Biochemist: Which surface does this minibinder cover on its target, an HMA domain-containing protein from Acidobacteriaceae?

The target sequence is MFRRKFLQLATLASAGALAPMDALATVKTATYHVKGFSCITCATGLDTMLAKEKGIQSSKSTYPEGLVKVAYDPKQTNERSIVAFITDLGFTVDSNPA

The starting binder is DEEREEREFREFLEKAADIYFRFRRYLRELKARGGASPEALRRVLEKFRRELEKLARRQPDPEAYEAVQFFKQLMYRLREKELRS

Predicted starting complex, target first:
């Protein structure tokens, strides 16, 4: 019996507000390790820019850890496009260490 | 209060991001028309850089200043890419 996921229960920021769920039925999430953050404002700036991209529902980036969690609609975008956007801005996207 | 300040900062970031994306669109259109000389790229960069600076003067706090420097660096990087191509 493997218990490798128990640390992922730390924060469910479920606000309790029931939004229309049919609009979010296909939302996927991805987490990237990003190098190139020089300040916390840079992380917030990236989130703001990602949120304006087609198919991106939200983004939450952390500094100094460099974790970028993106919620997206797979019918409108994909991980390759998201990574390309981030790298085009000059950041480096690393694979998630296992 | 703190909620108003956070909302105002998010609005500031959205305006700064809009300036960057308008700059990026302008450069792409200029290059497509064959008008992307070094002097033209410099003038366009200066125009949009001044827009960022005007935005920062309306909200003079350390986080807004950092955000403007971030967006300026993105604009400089994009101009440099266009000069090499």
């Amino acid at each position: 019996m493997f218990r490798r996921k128990f640390l992922q229960l730390a924060t469910l920021a479920s606000a309790g507000a029931l939004a229309p769920m049919d609009a979010l039925a296909t939302v996927k999430t991805a987490t990237y390790h990003v190098k190139g953050f020089s300040c916390i404002t840079c992380a917030t700036g990236l989130d703001t820019m990602l949120a304006k991209e087609k198919g991106i529902q939200s983004s939450k980036s952390t500094y100094p850890e460099g974790l970028v969690k993106v919620a997206y609609d797979p019918k409108q975008t994909n991980e390759r496009s998201i990574v390309a956007f981030i790298t085009d801005l000059g950041f480096t996207v690393d694979s998630n260490p296992a | 209060d703190e909620e108003r300040e956070e909302r105002e900062f998010r609005e500031f970031l959205e305006k700064a991001a809009d300036i960057y994306f308008r700059f990026r669109r302008y450069l792409r259109e200029l290059k497509a028309r064959g008008g992307a000389s070094p002097e033209a790229l410099r003038r366009v960069l200066e125009k949009f850089r001044r827009e960022l600076e005007k935005l920062a003067r309306r909200q003079p706090d350390p986080e807004a200043y950092e955000a403007v420097q971030f967006f300026k660096q993105l604009m400089y990087r994009l101009r440099e890419k266009e000069l090499r191509s």

Structural biologist: It covers two target helices and adjoining loops, a hydrophobic patch with a polar rim, using its own helices 1 and 3. All structures and outcomes here are computed predictions, untested by experiment. Each variant is compared with the template, the best design so far.

Biochemist: Does L74R do anything to binding at all?

Structural biologist: Yes, it strengthens predicted binding and becomes the template. On helix 3, leucine touches target M49 and L89. Arginine keeps the L89 contact and hydrogen-bonds to that residue's backbone, while binder R77 gains a bond to the target D88 backbone. Arginine's long stem and polar tip seem to suit this edge.

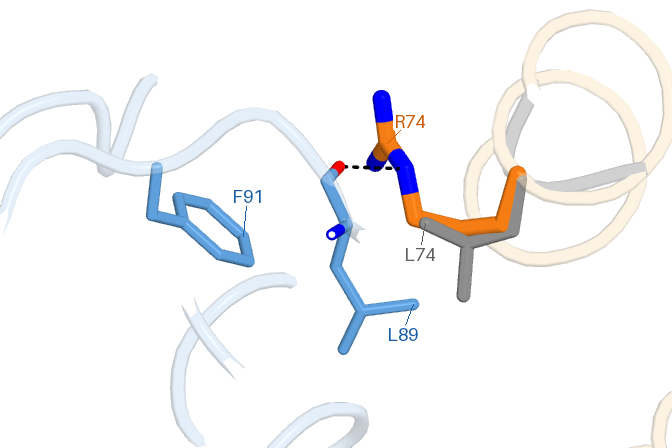
L74R near target L89 and F91, with the old binder overlaid on the new pose (old side chain gray, new orange, target blue). Throughout, dashed lines are the polar contacts of just the one model drawn; the text goes by what most predictions agree on, which may be fewer bonds.

Biochemist: Is the binder worse after E2R+F9Y+R24G+R77Q?

Structural biologist: Yes, it is predicted to bind worse, so the template stays. R24G removes a salt bridge to target E53, and R77Q gives up the bond to target D88. Either loss could matter. Binder position 2 stays off the interface, and Y9 only grazes it.

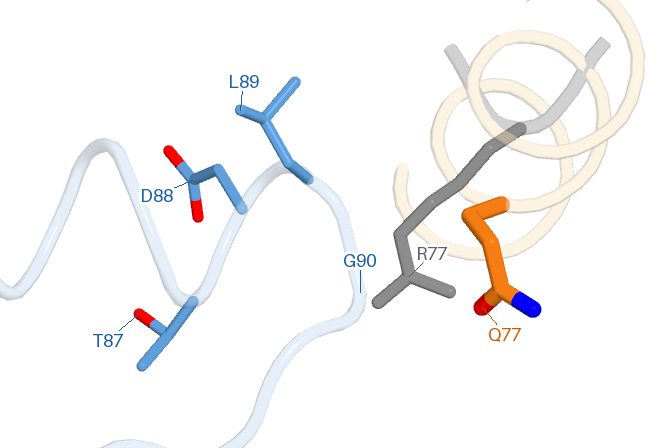
R77Q beside target D88, L89 and G90.

Biochemist: I only have budget for improvements. Does P62M+F70R qualify?

Structural biologist: It doesn't; predicted binding drops sharply, with no reliable placement of the binder. Binder P62 has no lasting contact, but F70 rests against target C42, G45, M49 and F91. Burying a charge there is the likelier problem.

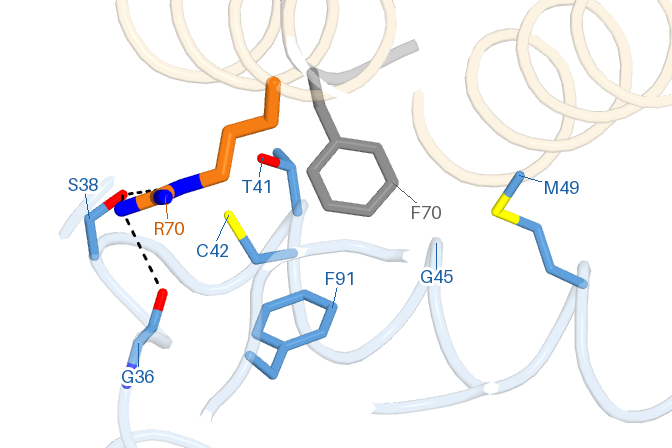
F70R among target C42, G45, M49 and F91.

Biochemist: Does R10Q+R24Y still hold onto the target as well?

Structural biologist: No, its modelled hold is far weaker and its position uncertain. On helix 1, R10 only brushes target A13, whereas R24 pairs with target E53. Tyrosine cannot replace that charge, though the two mutations aren't separated here.

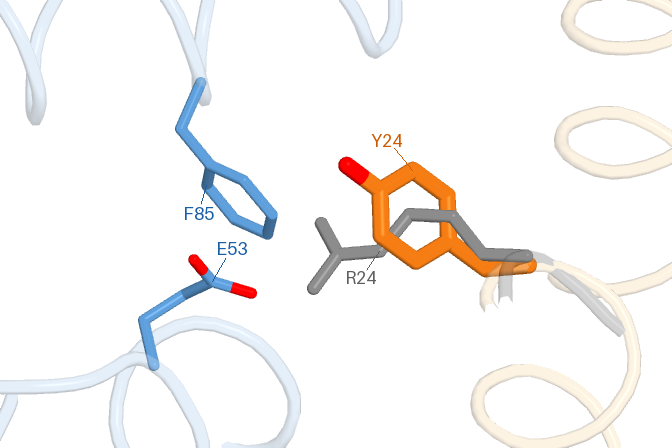
R24Y near target E53 and F85, overlaid on the template's pose.

Biochemist: Does E6L+R74E impair binding?

Structural biologist: Yes, severely in the prediction, which finds no convincing complex. Binder E6 hardly reaches target L12. Glutamate at binder position 74 cannot donate arginine's hydrogen bond to the target L89 backbone, and may be repelled by target D88.

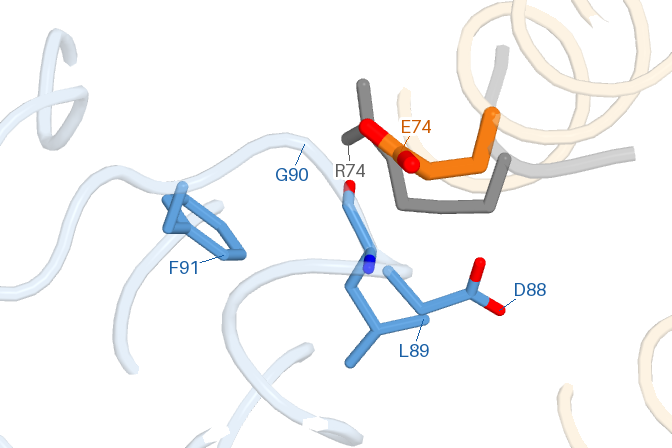
R74E beside target D88, L89, G90 and F91.

Biochemist: Does E14N+Y20F strengthen binding?

Structural biologist: Yes, predicted binding strengthens, and both helix 1 mutations join the template. Lacking the hydroxyl, binder F20 touches target L89 as well as M49, plausibly a better hydrophobic match. E14N trades a salt bridge with target K52 for packing, and binder D18 takes over the bridge. Binder R77 loses its backbone bond.

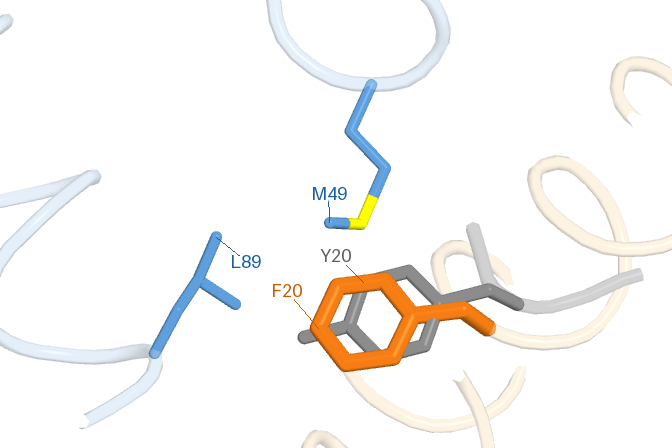
Y20F against target M49 and L89.

Biochemist: Does D1G+R49I+E66Q+R77I change binding at all?

Structural biologist: Yes, computed binding improves, making this the template. Binder positions 1 and 49 lie outside the interface. E66Q keeps the hydrogen bond to target T41, and R77I keeps the packing against target L89 and G90. Isoleucine may suit that nonpolar spot, but the contacts don't clearly explain the gain.

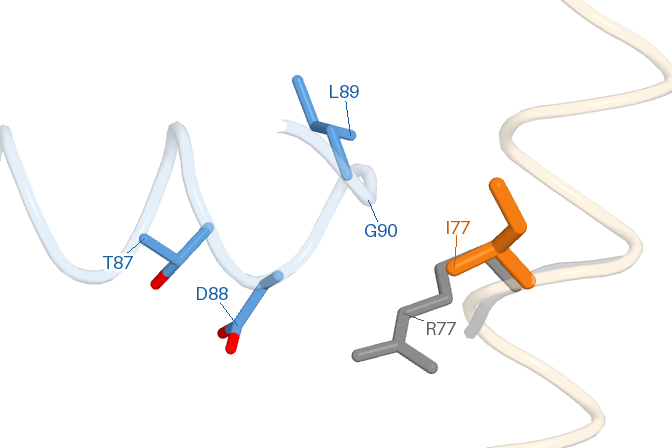
R77I near target D88, L89 and G90.

Biochemist: Is F21D+A67E+F70Y a worse binder than the template?

Structural biologist: Yes, far worse by prediction, with no dependable pose. F21D replaces a ring lying against target M49, K52 and F85 with a short acid. A67E adds charge near target T41, and F70Y brings a hydroxyl to the hydrophobic patch. Any could contribute.

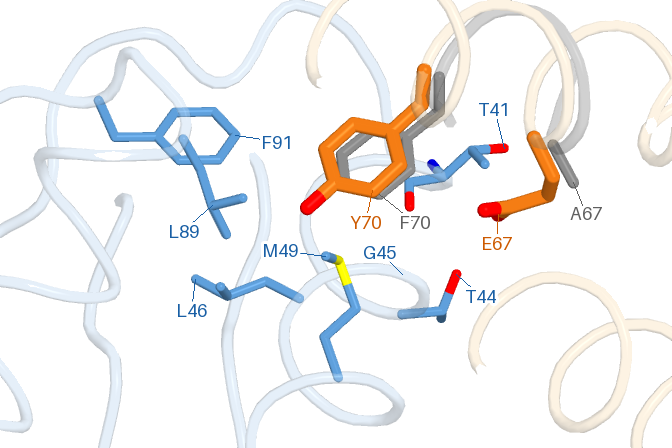
F70Y+A67E near target T41, G45, M49 and F91, overlaid on the template's pose.

Biochemist: Does F20W+F23M+K81G earn a place in my budget?

Structural biologist: It doesn't; predicted binding is about flat, and the template stays. F20W adds contact with target F85, K81G loses a salt bridge to target D88, and binder position 23 remains out of contact. Gain and loss may cancel, or both may be small.

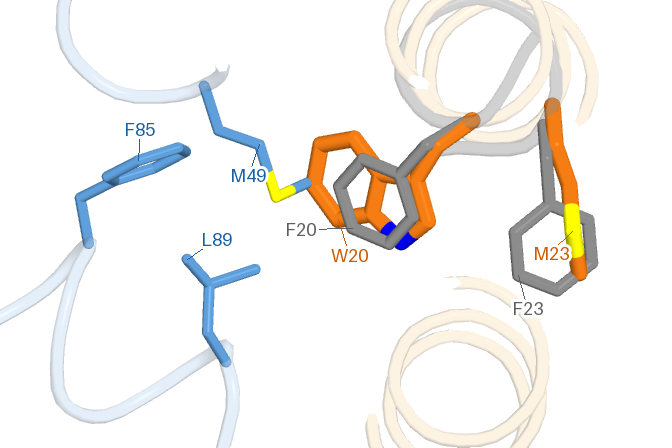
F20W+F23M with target M49, F85 and L89.

Biochemist: Does L13I+F70Y+I77L hold on as well as before?

Structural biologist: No, it is expected to hold far less well, and cannot be placed confidently. L13I reshapes a side chain touching target T48, and I77L one touching target L89 and G90. F70Y recurs in a large loss, suggesting its hydroxyl fits poorly, although it isn't isolated.

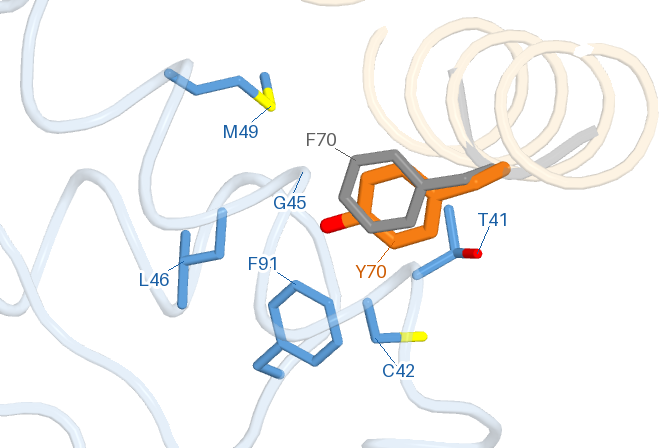
F70Y near target C42, G45, M49 and F91, overlaid on the template's pose.

Biochemist: Does R10Q+Y26E+A56G impair binding?

Structural biologist: No, it improves predicted binding and becomes the template. Binder Q10 hydrogen-bonds to target T48, where arginine has no stable contact, and binder F70 now also touches target T41. The other two positions stay off the interface, though they could act indirectly. This points toward R24Y in the earlier R10Q+R24Y loss, albeit on a different template.

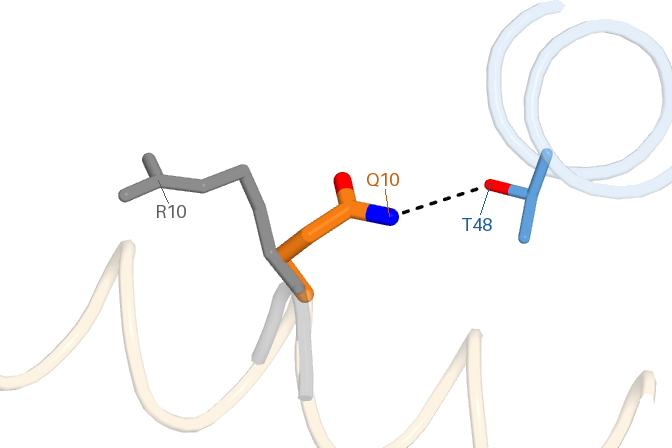
R10Q beside target T48.

Biochemist: Does N14D+F70I+I77A strengthen binding?

Structural biologist: No, modelled binding gets much weaker, without a trustworthy pose. F70I stays hydrophobic but removes the flat ring spanning the patch, so shape may matter. I77A also shortens a side chain against target L89, and N14D adds charge beside target K52.

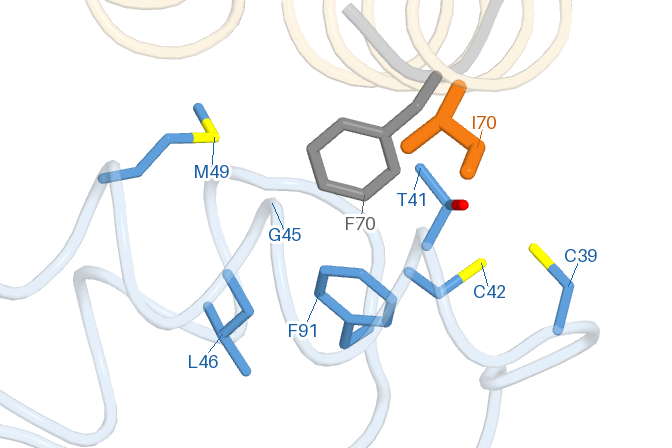
F70I among target T41, C42, G45, M49 and F91.

Biochemist: Does Q10L+N14A+F20L+Q66H do anything to binding?

Structural biologist: Yes, it weakens predicted binding. Q10L and Q66H lose the hydrogen bonds to target T48 and T41. Binder A14 only skims target K52, and binder L20 keeps target M49 but loses L89. Binder L78 picks up that leucine, apparently without compensating.

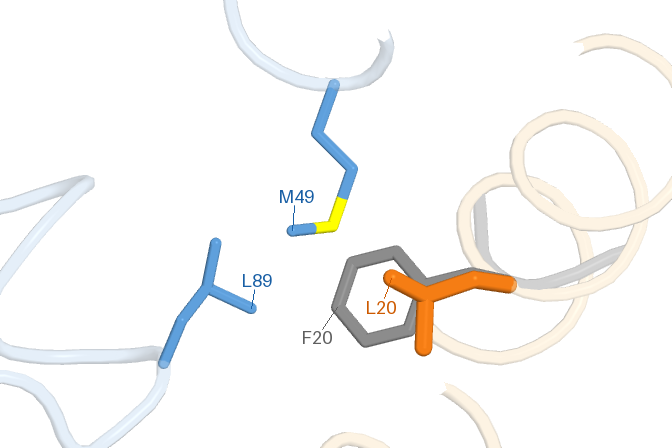
F20L beside target M49 and L89.

Biochemist: Is the binder worse after F71V?

Structural biologist: No, it is predicted to bind about the same, and the template keeps F71. Both side chains touch target M49 from helix 3, and binder L13 and R74 gain contacts with target G45 and M49, respectively. A ring seems unnecessary here.

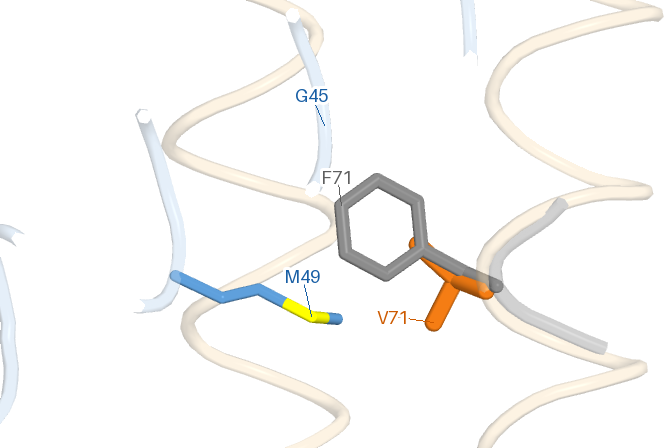
F71V near target G45 and M49.

Biochemist: Would F71E+I77L qualify for my budget?

Structural biologist: It wouldn't; computed binding falls steeply, leaving the binder's placement unresolved. Since valine is tolerated at binder position 71, charge against target M49 is a likelier cause than losing the ring. I77L, beside target L89, also appears in an earlier large loss and may contribute.

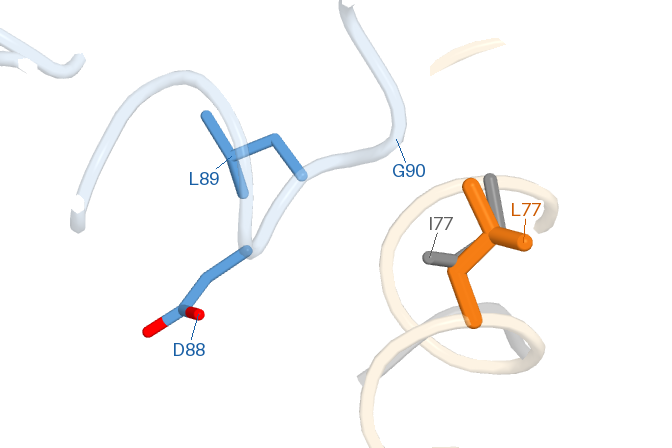
I77L near target D88, L89 and G90, overlaid on the template's pose.

Biochemist: Does L13F+A17L+R24I+F70H still hold on as well?

Structural biologist: No, its predicted hold is far poorer, with no credible arrangement. L13F and A17L add bulk against target T48 and K52, R24I removes the partner of target E53, and F70H puts a more polar ring on the patch. Their effects can't be separated.

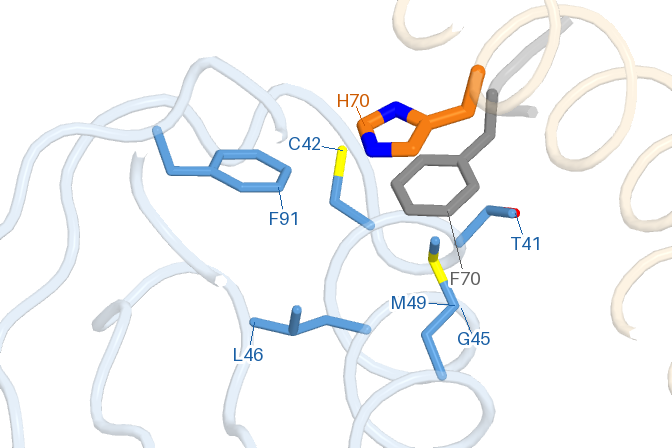
F70H near target T41, C42, G45, M49 and F91, overlaid on the template's pose.

Biochemist: Which design is best overall?

Structural biologist: The template carrying D1G+R10Q+E14N+Y20F+Y26E+R49I+A56G+E66Q+L74R+R77I. It is predicted to bind far better than the start, with a confidently modelled interface.

Its sequence is GEEREEREFQEFLNKAADIFFRFRRELRELKARGGASPEALRRVLEKFIRELEKLGRRQPDPEAYQAVQFFKQRMYILREKELRS

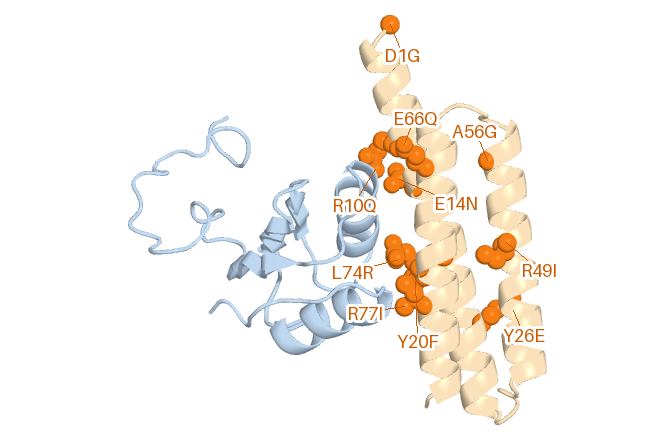
The final complex, with target pale blue, binder pale orange and side chains differing from the start as orange spheres.

Biochemist: What does this target want from a binder?

Structural biologist: The predictions favor a hydrophobic center around target M49: phenylalanines at binder positions 20, 21 and 70, a nonpolar residue at 71, and I77 alongside on target L89 and G90. At the rim they favor polar partners: binder R74 for the target L89 backbone, binder Q10 and Q66 for target T48 and T41, and binder D18 and R24 for target K52 and E53.

They disfavor charge in the center, an acid at binder position 74, and replacing binder R24 or F70. Every variant lacking F70 fares far worse, though each carries other mutations, so these cautions remain inferences.